User: What chemical problem does a binder face on RimM, the ribosome maturation factor from Staphylococcaceae?

Model: The site mixes hydrophobic side chains with acidic ones and exposed backbone, spread over strands and loops. A binder has to cover the greasy parts without stranding polar groups that give up their water. All structures and binding effects here are inferred by computation, not observed.

User: These are the sequences.

Target: MGIKIGQLVNFHGVKGEVKILSNSDFLEERFAAGNELEIGGETFVIQSYRTHKNFHLLKFEEVSNMNDILHLKGKDVFIEESGEDLDLADNEYHVKDIIGLKVINLDDNTELGKISEVMFTGANDVWVIEGEKEYLIPYIEQVVKTVDIESGIVEITPLEGLLD

Starting 76-residue minibinder: EDELIEMLSKMSKKEILKFFIELMIEAEDDDDFDEIEKMIKKLAKYAKKKGNTQYRNLYKVLFLLLNEFKKKRKNQ

Predicted complex (target, then binder):
């Protein structure tokens, strides 16, 4: 399972160009022609990349018609795991490494639960925490203070009202 | 009539979040963001009127996300 870097949000034209919404760094390298992406469990080779407003436009090799990719609308976009070629940015994580982490509220040192789901938004991800109840926590600097994958712990300082 | 707000109020937290995220992704200008904010406020007001306070976490998350989407658009 690779690094989640965005979401296929729509199509551009009828020739199979797709709009990707991403907050990721290094996209000119990650979306370079010849690189591979995984979308909806399928692998695609990038033919070309360009930008338009908030969107990144990709065309894939061997995809010349929108009908070939209609089923991918709304799916998350992953790049293959590559520890030697790309370093993760300080705030980037593999989704598989986030699922199952224990979340601690630093304000009162209580355990809220464990992360069961990561919801991609195109801006900041939202982590779903299953504990005594379901919590939704946005992955923003004001809230998430540490992510320690090796110890299995995430520490937060929730903003007022966030845990209600 | 607020049939949409009533429909949303019956959805799960995650379903409501996903609904608004899709609107935020498709927003093109400040007017779109203003309309999304109005819908969030209407939903929060409706839930409070019905005594349903269990979704306060959701409304806080939605407002935080709305701000992040606005920042991302301005940095374009």
């Amino acid at each position: 399972m690779g690094i989640k870097i965005g979401q296929l949000v729509n199509f551009h034209g009828v020739k199979g160009e797709v709009k990707i919404l991403s907050n990721s760094d290094f996209l000119e390298e990650r979306f370079a022609a010849g690189n591979e992406l995984e979308i909806g469990g399928e692998t695609f080779v990038i033919q070309s990349y360009r930008t338009h407003k908030n969107f990144h436009l990709l065309k894939f090799e061997e995809v010349s018609n929108m009908n070939d990719i209609l089923h991918l609308k709304g799916k998350d976009v992953f790049i293959e795991e590559s520890g030697e070629d790309l370093d993760l940015a300080d705030n980037e994580y593999h989704v598989k490494d986030i699922i199952g982490l224990k979340v601690i509220n630093l304000d009162d040192n209580t355990e809220l639960g464990k992360i069961s789901e990561v919801m991609f938004t195109g801006a900041n991800d939202v982590w779903v925490i299953e504990g005594e109840k379901e919590y939704l926590i946005p992955y923003i600097e004001q809230v998430v203070k540490t992510v320690d994958i090796e110890s299995g712990i995430v520490e937060i300082t929730p903003l007022e009202g966030l845990l209600d | 009539e607020d049939e949409l707000i009533e429909m949303l109020s019956k959805m799960s937290k995650k379903e409501i979040l996903k609904f608004f995220i899709e609107l935020m992704i498709e927003a093109e200008d400040d007017d779109d963001f203003d309309e999304i904010e109005k819908m969030i406020k209407k939903l929060a007001k409706y839930a409070k009127k019905k005594g349903n306070t269990q979704y306060r976490n959701l409304y806080k998350v939605l407002f935080l996300l709305l701000n992040e989407f606005k920042k991302k658009r301005k940095n374009q």

The first variant combines I25R and K60V. Binder Ile25, in helix 2, touches target Val9 and Leu21, while Lys60, in helix 4, lies against target Leu159 and Leu162. What happens?

Model: Predicted binding is stronger, and this becomes the working design. Arg25 hydrogen-bonds to the backbone of target Thr121, Val60 meets target Gly161 and Leu162, and binder Arg56 gains a salt bridge to target Glu160. Arginine's reach and valine's compact hydrophobic shape may each help, but their effects cannot be separated.

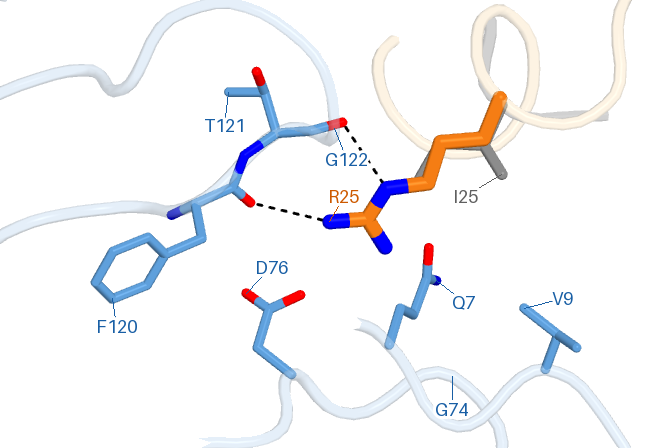
I25R near target Val9, Thr121 and Gly122, with the old side chain gray, the new one orange and target residues blue. Only one of the repeated predictions is pictured each time, with dashes for its possible hydrogen bonds; the text goes by what most predictions agree on, which may be fewer bonds.

User: What about K14R with L65F? Binder Lys14 pairs with target Glu117 and touches Met119; Leu65 contacts target Thr121, Asn124 and Val126.

Model: Predicted binding is weaker, so neither is kept. Arg14 preserves the lysine's contacts, while Phe65 trades Thr121 for target Ala123, and binder Glu68 and Phe69 lose some contact with the same loop. The ring may crowd that loop, though the arginine could also contribute.

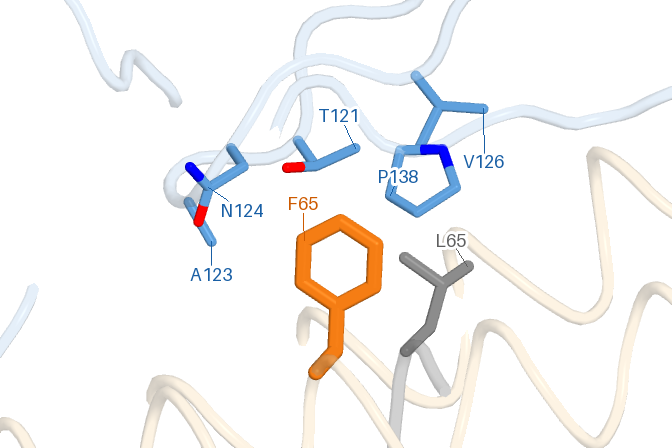
L65F beside target Thr121, Ala123, Asn124 and Val126.

User: Consider K18M with N57Q. Binder Lys18 rests against target Met119. Asn57 touches target Leu136 and Leu162 and hydrogen-bonds to their backbones.

Model: The pair is predicted to be damaging and is dropped. No reliable bound arrangement emerges, so there are no new contacts to interpret. A longer amide might misalign the backbone bonds, but either mutation could be responsible.

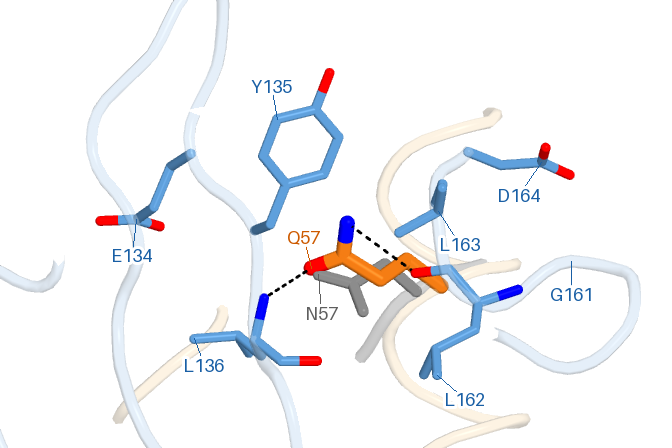
N57Q near target Tyr135, Leu136 and Leu162.

User: And L17F with R56K? Binder Leu17 touches target Met119 and Val126, and Arg56 forms salt bridges with target Glu160 and Asp164.

Model: Together they are predicted to be advantageous, and both join the working design. Phe17 keeps the leucine's partners and adds target Thr121 and Leu136. Lys56 still touches Asp164, but the salt bridges are gone. Fuller coverage of the hydrophobic strand surface plausibly outweighs those ion pairs, although phenylalanine is not tested alone.

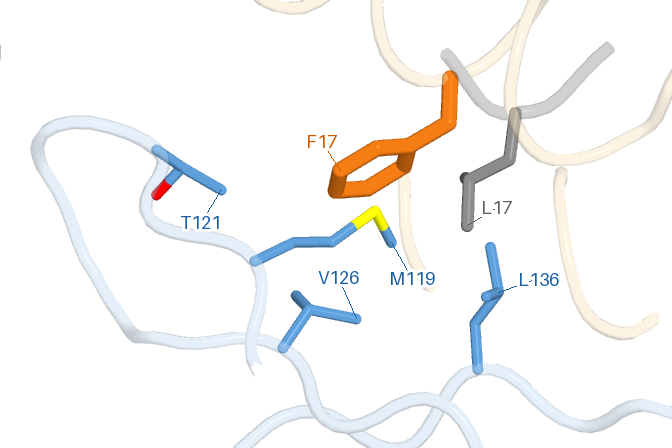
L17F among target Met119, Thr121, Val126 and Leu136.

User: In this design, binder Lys14 pairs with target Glu117 and Glu134 and touches Val128. What does K14E do?

Model: It weakens predicted binding, so lysine stays. Glu14 puts a negative charge close to Glu117, and binder Phe17 loses target Leu136. Exchanging attraction for repulsion is the likely cause.

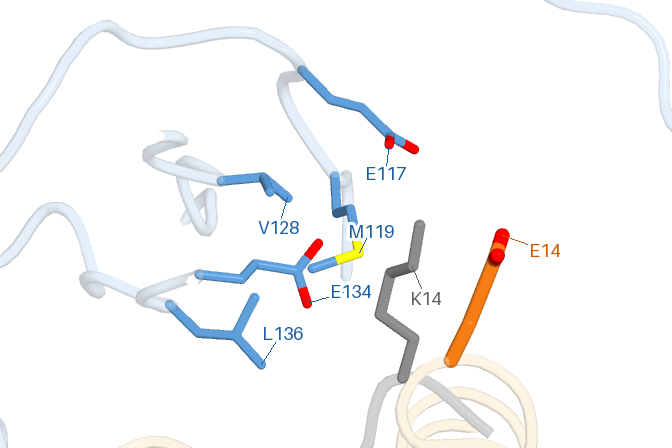
K14E near target Glu117, Met119 and Glu134.

User: How does V60D fare? Binder Val60 sits against target Gly161 and Leu162.

Model: Predicted binding is much weaker, and valine remains. Asp60 only grazes those residues, while binder Phe17 and Asn57 lose target Leu136 and Tyr135, respectively. A carboxylate is costly to strip of water and probably suits this nonpolar spot poorly, especially with target Glu160 nearby.

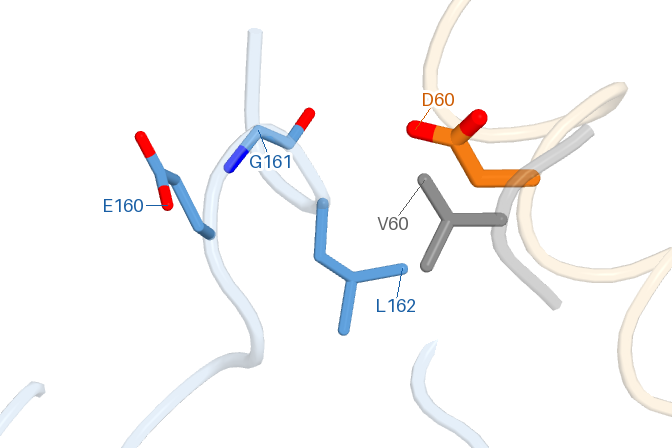
V60D beside target Glu160, Gly161 and Leu162.

User: Binder Leu64, in helix 4, contacts target Leu159. What follows from L64I?

Model: Predicted binding is much stronger, and Ile64 enters the working design. It only brushes target Pro138, Ile140 and Leu159, while binder Val61 gains target Val126 and binder Lys14 loses target Glu134. These contacts do not explain so large a gain. Branching closer to the backbone may let the helix settle differently.

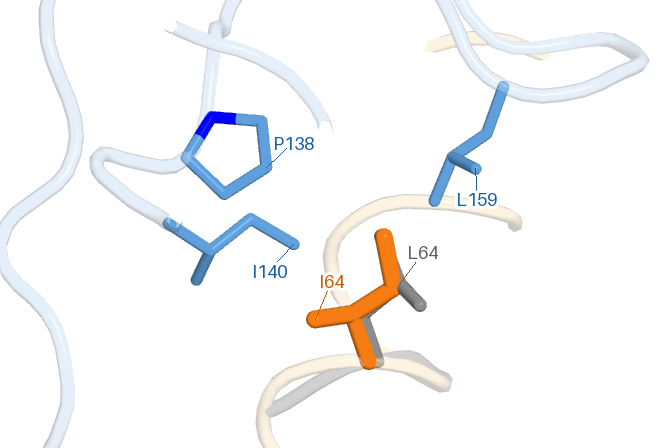
L64I near target Pro138, Ile140 and Leu159.

User: What about N57Q alone? Binder Asn57 lies against target Tyr135 and Leu136 and bonds to the backbones of Leu136 and Leu162.

Model: It is predicted to be severely damaging, so asparagine is retained. Gln57 keeps the side-chain contacts and the Leu162 bond but loses the Leu136 bond. Binder Lys13 also exchanges its backbone bond with target Glu134 for a salt bridge. The extra methylene probably makes the amide harder to seat without disturbing its neighbors.

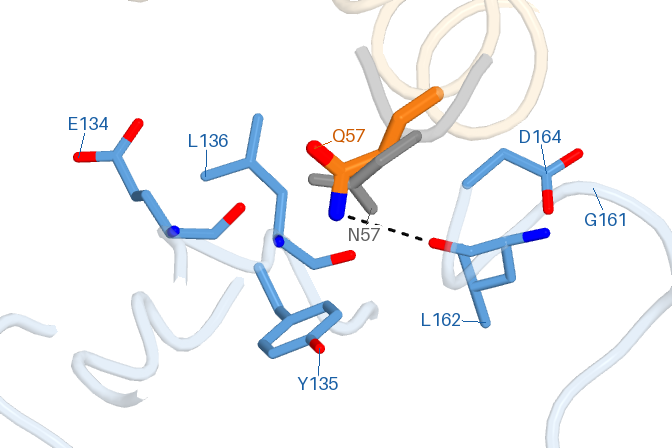
N57Q beside target Tyr135, Leu136 and Leu162.

User: Suppose N57Q comes with I21G. Binder Asn57 has those same partners, and Ile21, in helix 2, touches target Thr121.

Model: Predicted binding is far weaker, and the working design stands. The binder shifts, Gly21 makes little contact, and Gln57 bonds to the backbones of target Glu134 and Leu136, leaving Leu162. Glycine removes packing and can loosen a helix, but its share is unclear because N57Q alone is already so costly.

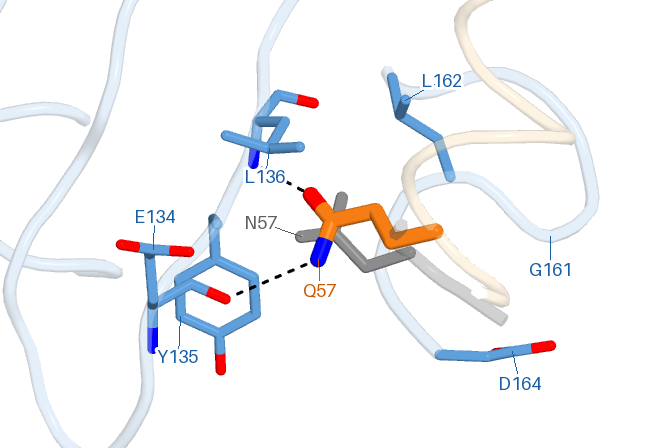
N57Q near target Glu134, Leu136 and Leu162.

User: Binder Lys74, in helix 4, has no consistent contact with the target. What is the effect of K74A?

Model: It is predicted to be tolerated, with essentially no change, and is not adopted. Ala74 also stays clear of the target, which suggests that this side chain matters little to the interface.

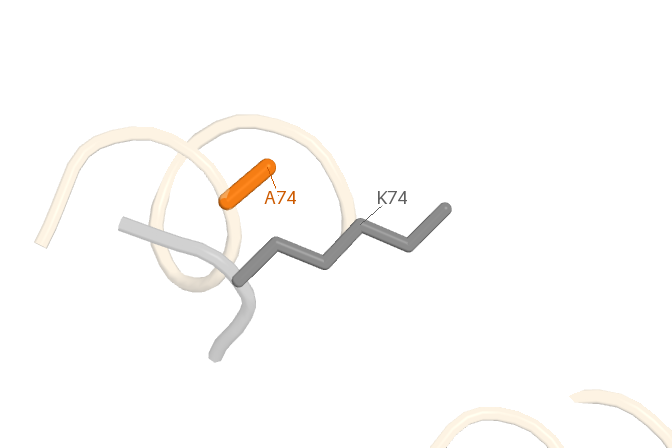
K74A, with no target residue close enough to draw.

User: Binder Leu43, in helix 3, also lacks a lasting target contact. What about L43F?

Model: Predicted binding is much weaker, so leucine stays. Phe43 remains away from the target, yet binder Phe17 loses target Leu136 and binder Arg25 loses its bond to target Thr121. Direct contact cannot explain this; the larger ring may disturb the packing that positions the binding helices.

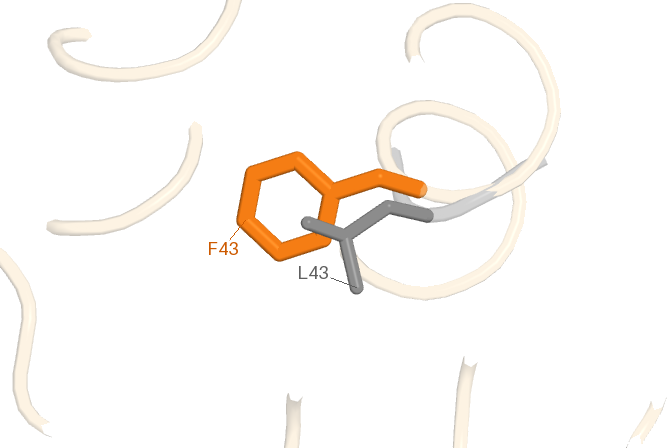
L43F, with no target residue within drawing range.

User: Take K14S with F17Y. Binder Lys14 pairs with target Glu117 and touches Met119 and Val128. Phe17 covers target Met119, Thr121, Val126 and Leu136.

Model: This variant is predicted to be highly damaging and is set aside. Its placement on the target is too uncertain to read contacts from. Serine cannot form the salt bridge, and tyrosine may push a hydroxyl into hydrophobic surroundings, so either or both could matter.

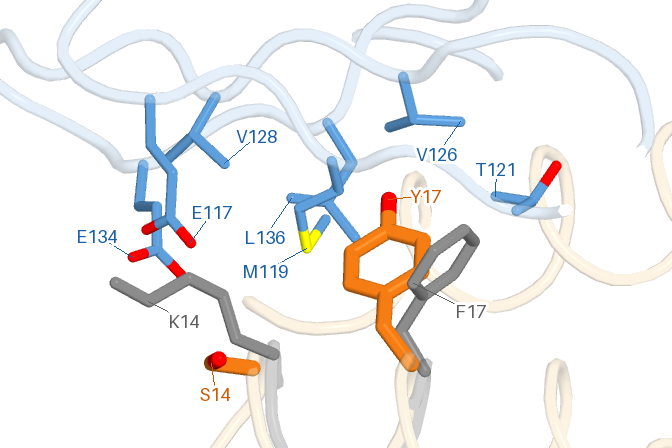
F17Y and K14S near target Glu117, Met119, Val126 and Leu136.

User: And F17Q with T53E? Binder Phe17 covers that same patch, while Thr53, in a loop, just brushes target Asp164.

Model: Predicted binding is far weaker, again without a dependable bound structure, and neither is kept. Glutamine would put a polar amide on the hydrophobic patch, and glutamate could repel Asp164. The pairing leaves the cause unresolved.

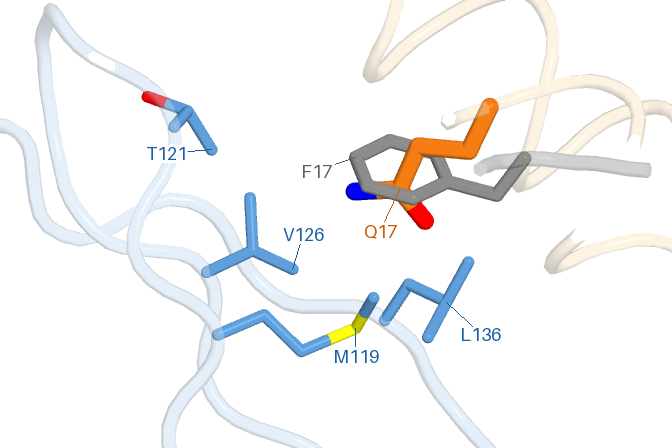
F17Q near target Met119, Thr121, Val126 and Leu136.

User: What if N57Q accompanies L58A? Binder Asn57 bonds to the backbones of target Leu136 and Leu162, and Leu58 only skims Leu136.

Model: The combination is predicted to be very damaging and is discarded. Ala58 still skims Leu136, and this time Gln57 retains the asparagine's backbone bonds. However, binder Phe17 loses target Thr121 and binder Lys72 loses its bond to target Gln7. Fitting the longer amide may displace other parts of the interface, though the smaller alanine could also weaken the binder's own packing.

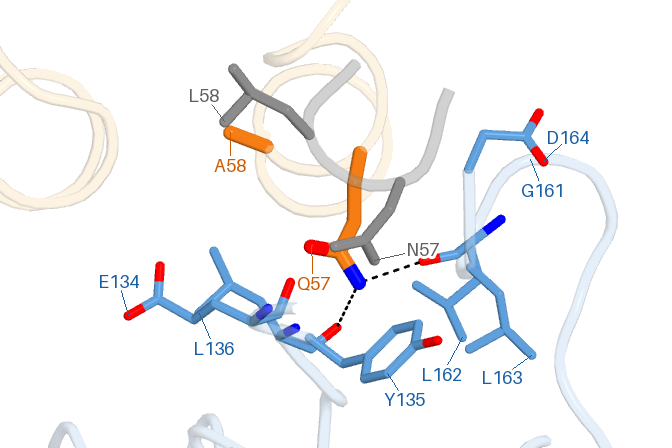
N57Q and L58A near target Tyr135, Leu136 and Leu162.

User: Binder Lys38, in helix 3, makes no regular target contact. How does K38R compare?

Model: Predicted binding is about the same, and the working design keeps lysine. Arg38 finds no target partner either, and preserving the charge probably leaves its surroundings much as they are.

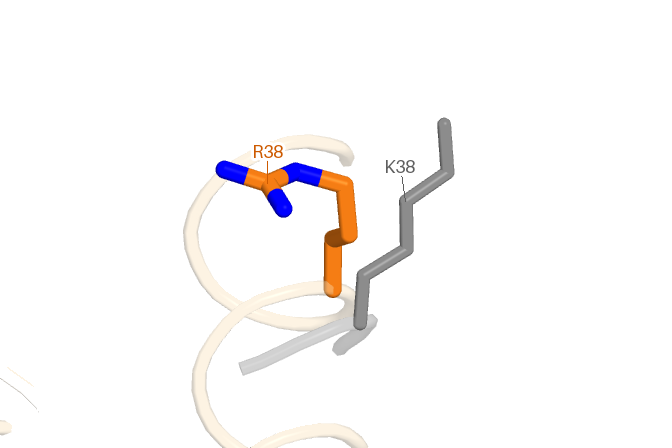
K38R, with no target residue near enough to show.

User: What about K13M with L65M? Binder Lys13 bonds to the backbone of target Glu134 and touches Leu136; Leu65 meets target Thr121 and Asn124.

Model: Predicted binding comes out weaker, so neither carries forward. Met13 touches Glu134 and Leu136 but cannot supply the lysine's hydrogen bond. Met65 keeps the leucine's partners and adds target Val126. The lost bond may outweigh the added packing, or flexible methionine may fit position 65 less well.

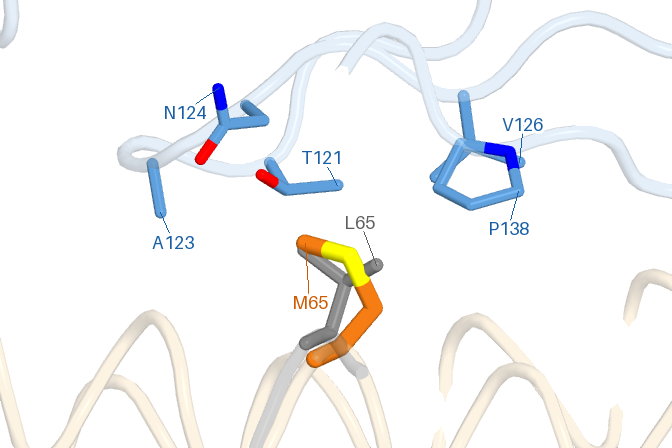
L65M beside target Thr121, Asn124 and Val126.

User: Consider R25Y with F69V. Binder Arg25 bonds to the backbone of target Thr121, close to the like charge of target Lys75. Binder Phe69 lies along target Thr121, Gly122 and Ala123.

Model: Predicted binding is much weaker, and both are rejected. Tyr25 contacts target Val9, Ile20, Leu21 and Phe55 and bonds to the backbones of Ile20 and His56. Binder Glu26 and Glu28 also gain salt bridges to target Lys19 and Lys53. Val69, however, scarcely reaches its loop, and binder Lys72 loses target Gln7. A looser hold on that loop may outweigh the new contacts, though neither mutation is isolated.

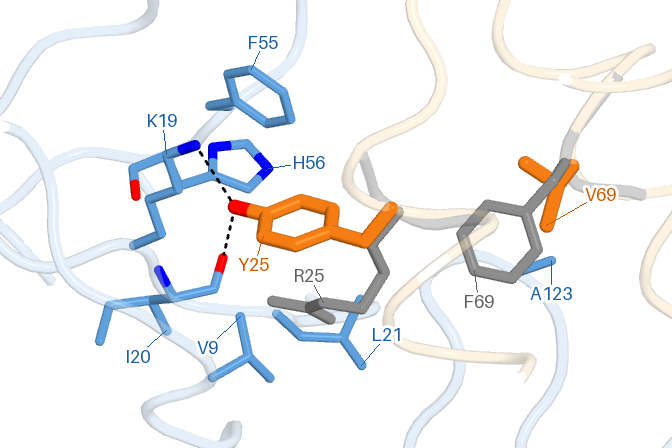
R25Y and F69V near target Val9, Ile20, Leu21, Phe55 and Ala123.

User: Which design is best overall?

Model: The one carrying L17F, I25R, R56K, K60V and L64I. Its predicted binding is much stronger than the starting design's, and its interface is modelled with confidence.

Final sequence: EDELIEMLSKMSKKEIFKFFIELMREAEDDDDFDEIEKMIKKLAKYAKKKGNTQYKNLYVVLFILLNEFKKKRKNQ

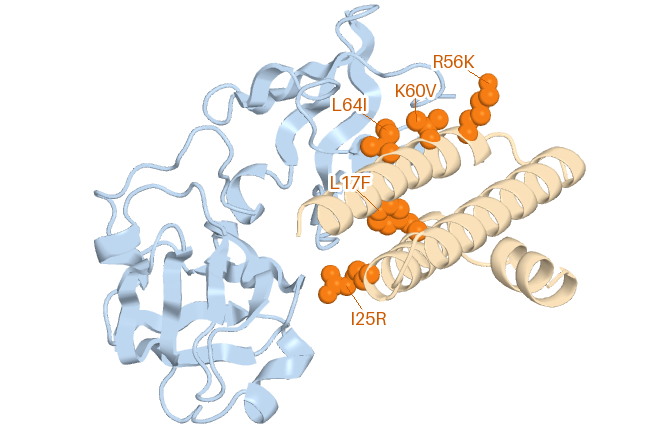
The whole final complex, with the target pale blue, the binder pale orange and side chains that differ from the start as orange spheres.

User: What does this target want from a binder?

Model: The predictions favor a hydrophobic center edged with well-placed polar groups. On binder helix 2, that means Phe17 over target Met119, Val126 and Leu136, positive Lys14 facing target Glu117, and Lys13 and Arg25 donating hydrogen bonds to target backbone. On helix 4, it means the short amide of Asn57 between target Leu136 and Leu162, with branched hydrophobic side chains at 60, 61 and 64. Binder Ile21, Leu65 and Phe69 cover the target's Thr121 loop, with Lys72 bonding at its edge. The preferences at 13, 17, 21, 25, 65 and 69 are less certain because they rest on paired mutations.

The predictions argue against acids at binder positions 14 and 60, glutamine at 57, and phenylalanine at 43, even though that position lies off the interface. They favor preserving the fit around the central patch and the Thr121 loop over simply adding contacts.